The starting design was a nanobody (VHH) modelled against a DUF4258 domain-containing protein from unclassified Desulfobacteraceae. All structures and binding outcomes here were predicted by computer, not measured.

Target sequence: MHIISDESNPPWKIWEEYERITIGSREYAKVGKRLYTRHTVERTYPAIMGGRSIAPGFIEDAIRTGTTRKVTVNGVERTIHTSGTVQVITEQDGNIVVTVNPFSGGQLK

Starting nanobody, numbered sequentially rather than by an antibody scheme: QVQLVETGGGLVQPGGSLKLSCAASGSISSFRRMGWYRQAPGKQRELVATMFRSGSTISEDSVKGRFTISRDNAKNTVYLQMNSLKPEDTAVYYCNAEGAGYNGADYWGQGTQVTVSS

Predicted starting complex, target first:
Amino acid sequence: MHIISDESNPPWKIWEEYERITIGSREYAKVGKRLYTRHTVERTYPAIMGGRSIAPGFIEDAIRTGTTRKVTVNGVERTIHTSGTVQVITEQDGNIVVTVNPFSGGQLK
Amino acid sequence: QVQLVETGGGLVQPGGSLKLSCAASGSISSFRRMGWYRQAPGKQRELVATMFRSGSTISEDSVKGRFTISRDNAKNTVYLQMNSLKPEDTAVYYCNAEGAGYNGADYWGQGTQVTVSS
């Protein structure tokens, strides 16, 4: 049997509701096929909860279809995925979502 | 399309070891991610271990220290060495890979059964 999971619109949850995994001393949420930092999860929240209203589906779209640029931050390679109104910063070639920004003028990090 | 074929599953006693193999139909050196998930009856599929293109690995907390993921690029094969097996490790183990592109599609193998009898 072949089980296919091609989730283009992972469910939105608060941090406490996601299944999580620890890598070294850092904890990540399992969101669809990606790992999100807590910072990233909190940016998916509505503005009233202190977030940026960047739903996981928009993040996935940016990773899948966005233009990409590689940068190095503190010795770690990151990919910047740019799609219209969002920038998504990942490590490990799109697999770990470090942060997301609403696109307002080229801001990174 | 990339095809993934798992081998190495079987029946083993608690405390035993198994080594799973996942052979890919093409070069794995460009894959952005390749690794293993498992699904026990009545449970959701869960990540077991993944290796990124960089060679960095992650493992689920419950298997750290017992399972080791490795690869052989010349053979286009990823391995999962499973030691100190427990009954709770009983599941179908699936190979998973993310190709070079970002199109969102993953490749999955057919799965191989691992049964740890108490």

The binder's CDR1 and CDR2 sat against the target's loop residues Q92 and D93 and the following strand at N95. CDR3 reached the target's K33 and R34 and the helix carrying I63 and R64, while framework E60 paired with target K30.

## Design 1: R to N at position 32

In CDR1, R32 rested against target D93 and hydrogen-bonded to its backbone, despite the nearby positive charge of target R34. With asparagine, the design ranked far worse than the start, the initial baseline. It could not be docked with confidence, perhaps because asparagine lacks arginine's reach.

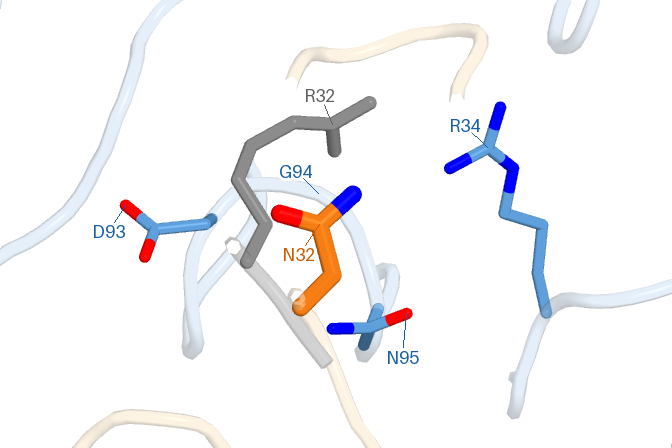
R to N at position 32 near target R34, D93 and N95, with the old side chain gray, the new one orange and target residues blue. Throughout, dashed lines are the polar contacts of just the one model drawn; the text counts only contacts that most of the models share.

## Design 2: R to V at position 53

R53 in CDR2 formed a salt bridge with target D93 and lay near target K70. Valine was predicted to impair binding severely. The binder's placement became uncertain, and losing the positive partner for D93 was a plausible cause.

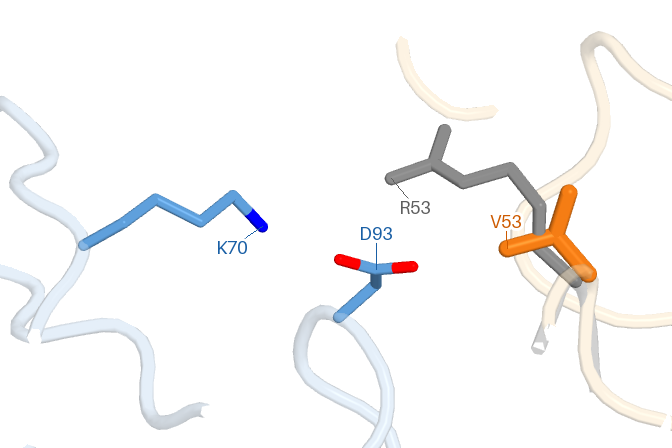
R to V at position 53 near target K70 and D93, laid onto the baseline pose.

## Design 3: R to F at position 32

Phenylalanine replaced the arginine that bonded to the backbone of target D93. This design scored far below the baseline. No reliable complex emerged, possibly because the ring cannot donate a hydrogen bond.

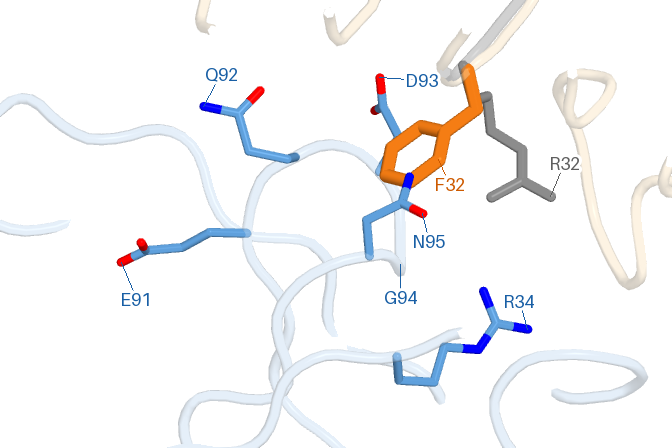
R to F at position 32 near target R34, D93 and N95, laid onto the baseline pose.

## Design 4: S to M at position 56

S56 in CDR2 only grazed target Q92. Methionine was expected to enhance affinity greatly, and this design became the baseline. M56 lay against target I23, Q92 and I96, suggesting that its long, nonpolar side chain covered a hydrophobic patch beyond serine's reach. The binder's R32 also gained a backbone hydrogen bond to target N95, although its R33 left that residue and its E98 lost a salt bridge to target R34.

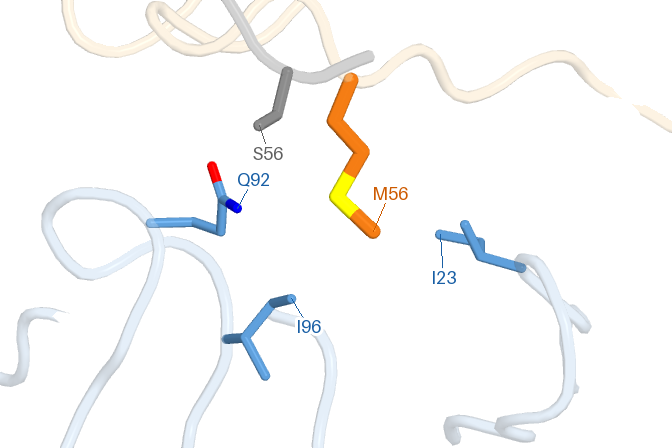
S to M at position 56, with target I23, Q92 and I96.

## Design 5: F to R at position 52

The CDR2 ring of F52 leaned on target Q92, N95 and I96. The arginine design was predicted to bind much worse than the baseline, and its position on the target was unresolved. A flexible, charged chain was probably a poor substitute for a flat, nonpolar face.

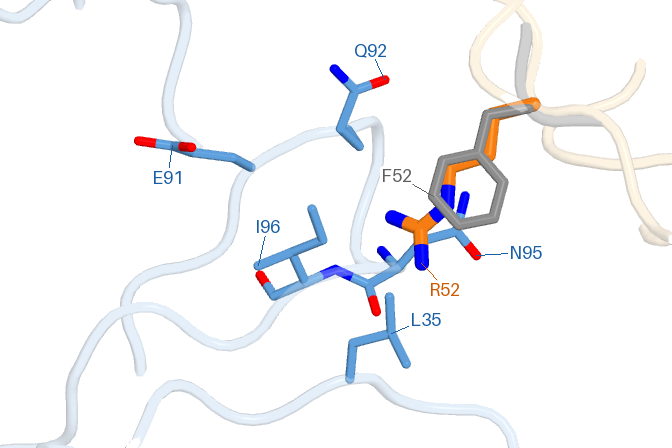
F to R at position 52 near target Q92, N95 and I96, laid onto the baseline pose.

## Design 6: R to T at position 32

R32 now bonded to the backbone of target D93 and, through its own backbone, to target N95. Threonine ranked far worse. It still touched D93 and held the N95 bond, but lost the bond to D93, which it was probably too short to make.

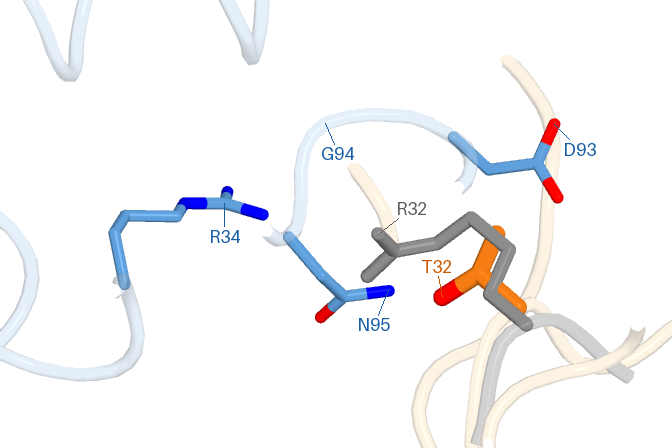
R to T at position 32, with target R34, D93 and N95.

## Design 7: Y to S at position 102

Y102 in CDR3 contacted target I63, T68, H81, D93 and G94 and hydrogen-bonded to target T79. Serine was predicted to improve binding, giving a new baseline that also carried M56. S102 bonded to the backbone of target G66, and the binder's R32 gained a bond to the backbone of target I63. Despite its broad contact, the tyrosine may have been crowding out these polar interactions.

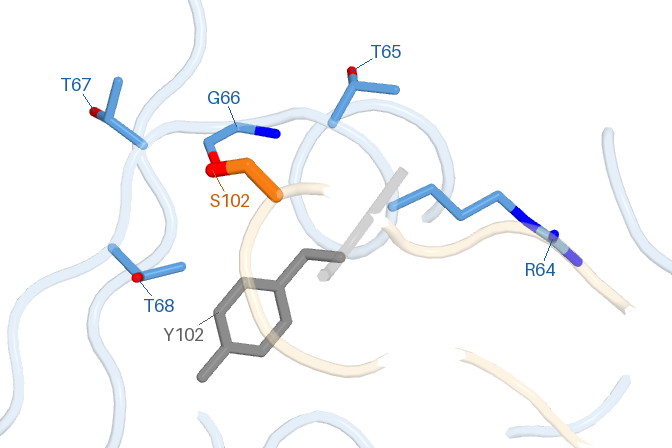
Y to S at position 102 near target R64, T65 and G66, with the old binder laid onto the new pose.

## Design 8: R to Y at position 32

In this baseline, R32 bridged the backbones of target I63 and D93. Tyrosine was expected to reduce affinity sharply. It stayed against D93 but made neither bond, the binder shifted, and S102 lost its hold on target G66. A rigid ring apparently could not mimic arginine's hydrogen-bonding tip.

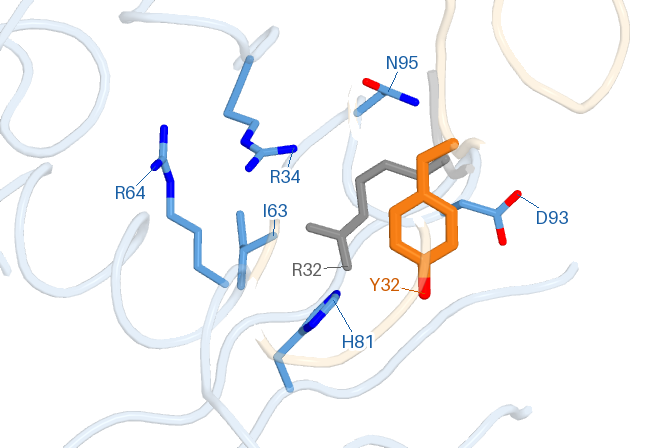
R to Y at position 32, with target I63, D93 and N95.

## Design 9: R to F at position 32

Phenylalanine again replaced R32, which this time bonded to target I63 as well as D93. The design scored far below the baseline. As before, it could not be placed reliably, consistent with a need for hydrogen-bond donors here.

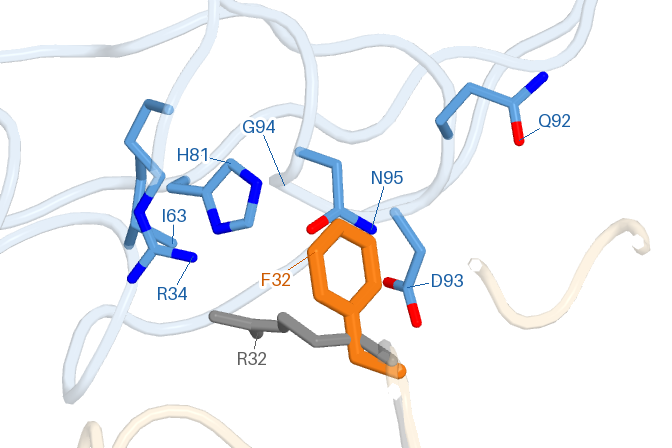
R to F at position 32 near target I63, D93 and N95, laid onto the baseline pose.

## Design 10: S to R at position 102

S102 held the backbone of target G66 through a hydrogen bond. Arginine ranked worse. It merely skimmed target R64 through T67, and the bond to G66 vanished, as did those from binder R32 to target I63 and between the backbones of binder G104 and target R64. Like tyrosine, it may have been too large for the loop to settle closely.

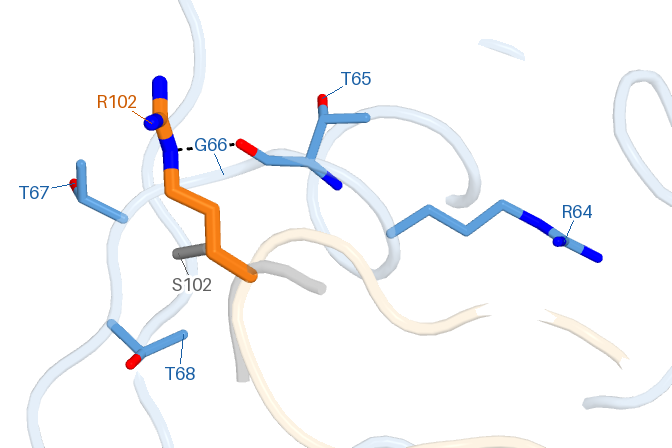
S to R at position 102, with target R64, T65, G66 and T67.

## Design 11: E to L at position 98

E98 in CDR3 formed salt bridges with target K33 and R34. For leucine, the prediction was much worse binding. L98 hardly reached target N95, and the binder moved, probably because the basic pair had lost an acidic partner.

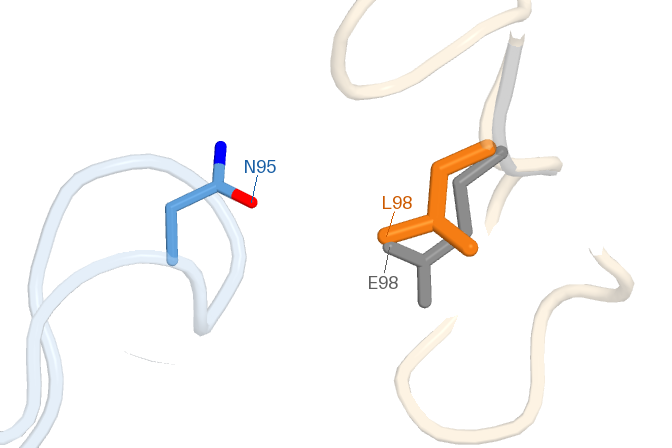
E to L at position 98 near target N95, with the old binder laid onto the new pose.

## Design 12: A to S at position 100

A100 in CDR3 made only glancing contact with target D93. Serine scored about level with the baseline and was not kept. Its hydroxyl bonded to D93, but the cost of shedding water may have offset that gain.

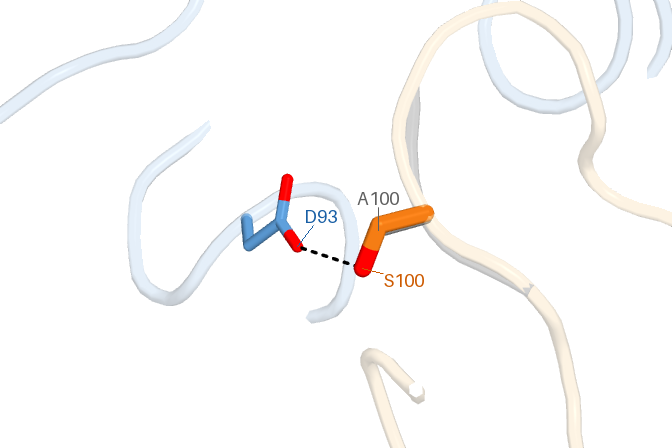
A to S at position 100, with target D93.

## Design 13: R to Y at position 33

The binder's R33 in CDR1 lay against target K33 and N95 and bonded to the K33 backbone, close to the positive charges of target K33 and R34. Tyrosine was predicted to impair binding. It retained only its contact with K33, and binder E98 lost its salt bridge to that lysine. The lost interactions seemingly outweighed any relief from charge repulsion.

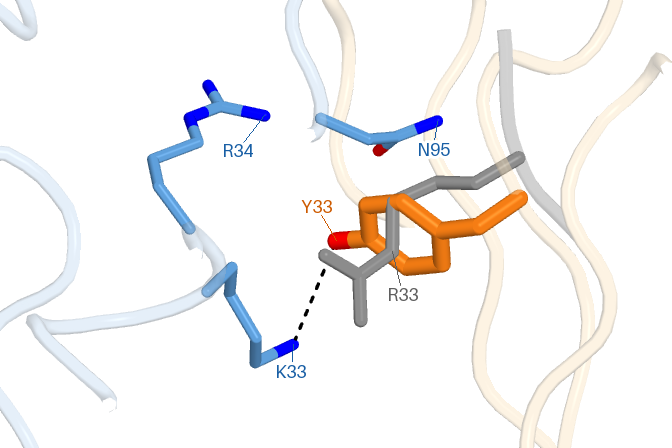
R to Y at binder position 33, with target K33, R34 and N95.

## Design 14: E to I at position 98

Isoleucine replaced the glutamate paired with target K33 and R34. The mutation was expected to reduce affinity greatly. I98 rested on K33, but the pose changed and binder R32 lost its bonds to target I63 and D93. As with leucine, nonpolar contact did not appear to compensate for the missing charge.

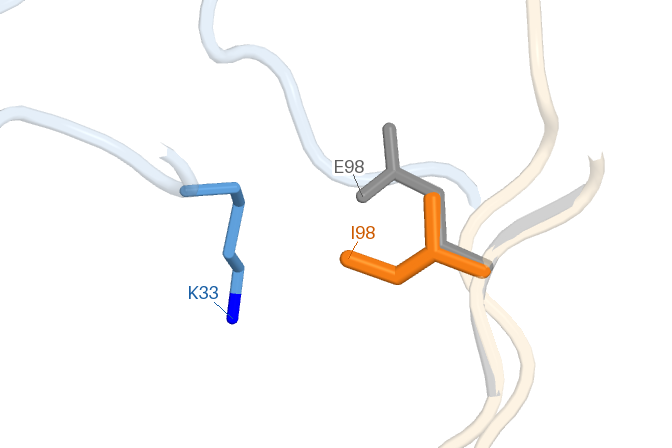
E to I at position 98 near target K33, with the old binder laid onto the new pose.

## Design 15: R to S at position 32

Serine took the place of the arginine spanning the backbones of target I63 and D93. It scored below the baseline, though less drastically than the other substitutions here had. S32 kept the contact with D93 and the backbone bond to target N95, but not the spanning bonds, again suggesting that reach mattered. The contacts did not explain the milder penalty.

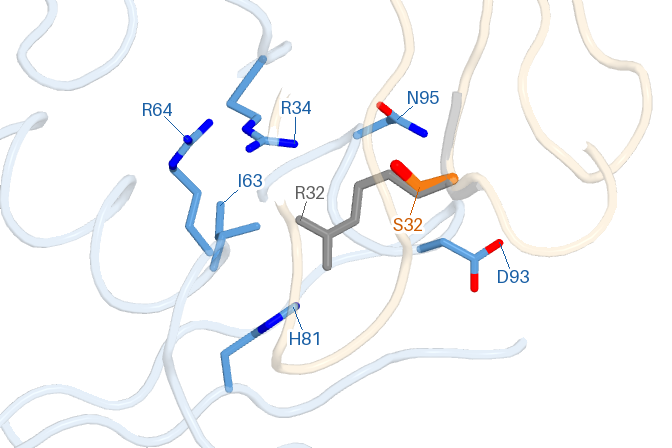
R to S at position 32, with target I63, D93 and N95.

## Design 16: G to S at position 104

The backbone of G104 in CDR3 hydrogen-bonded to both the backbone and side chain of target R64. Serine left predicted binding essentially unchanged and was not adopted. The backbone-to-backbone bond survived, which may have been enough, although the other R64 bond and the bond from binder R32 to target I63 were lost.

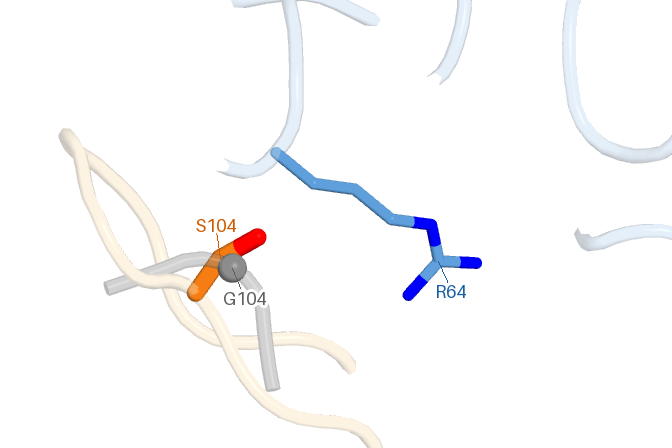
G to S at position 104, with target R64.

## Design 17: N to Y at position 103

N103 in CDR3 just brushed target R64. The tyrosine design ranked worse than the baseline. Y103 found no lasting partner, while binder S102 lost its bond to target G66 and binder E98 its salt bridge to target K33. The ring may have disturbed the loop's shape.

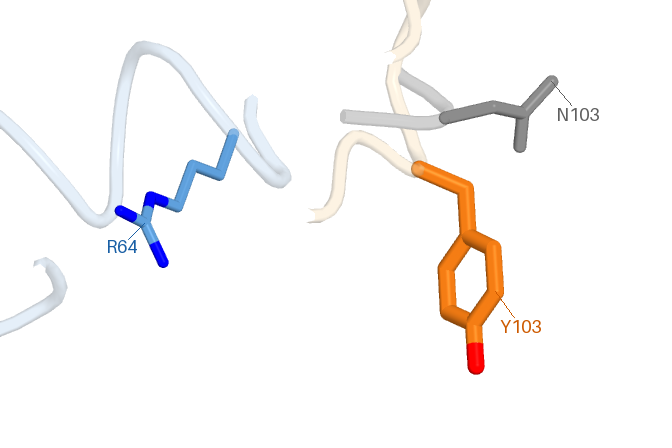
N to Y at position 103, with target R64.

## The final design and what the target favors

Design 7 was the best overall, combining S to M at position 56 with Y to S at position 102. It ranked far better than the start, and its interface was predicted with confidence.

Final sequence: QVQLVETGGGLVQPGGSLKLSCAASGSISSFRRMGWYRQAPGKQRELVATMFRSGMTISEDSVKGRFTISRDNAKNTVYLQMNSLKPEDTAVYYCNAEGAGSNGADYWGQGTQVTVSS

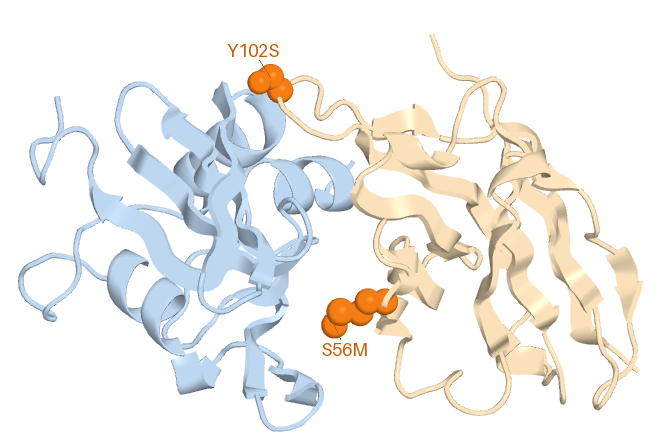
The final complex, with the target pale blue, the binder pale orange and the side chains that differ from the start as orange spheres.

The predictions favored arginine at binder position 32 to bond with the backbones of target I63 and D93, and at 53 to pair with the D93 side chain. They also preferred arginine to tyrosine at binder position 33, despite neighboring positive charges. Target K33 and R34 were best met by an acidic residue at 98. Around target I23, Q92 and N95, the favored side chains were nonpolar: an aromatic ring at binder position 52 and a long methionine at 56.

Along the target's R64 to G66, the predictions favored a small polar residue at binder position 102, while serine at 100 or 104 was tolerated without benefit. They argued against replacing R32, removing the charge at 53 or 98, introducing arginine at 52, and placing bulky side chains at 102 or 103.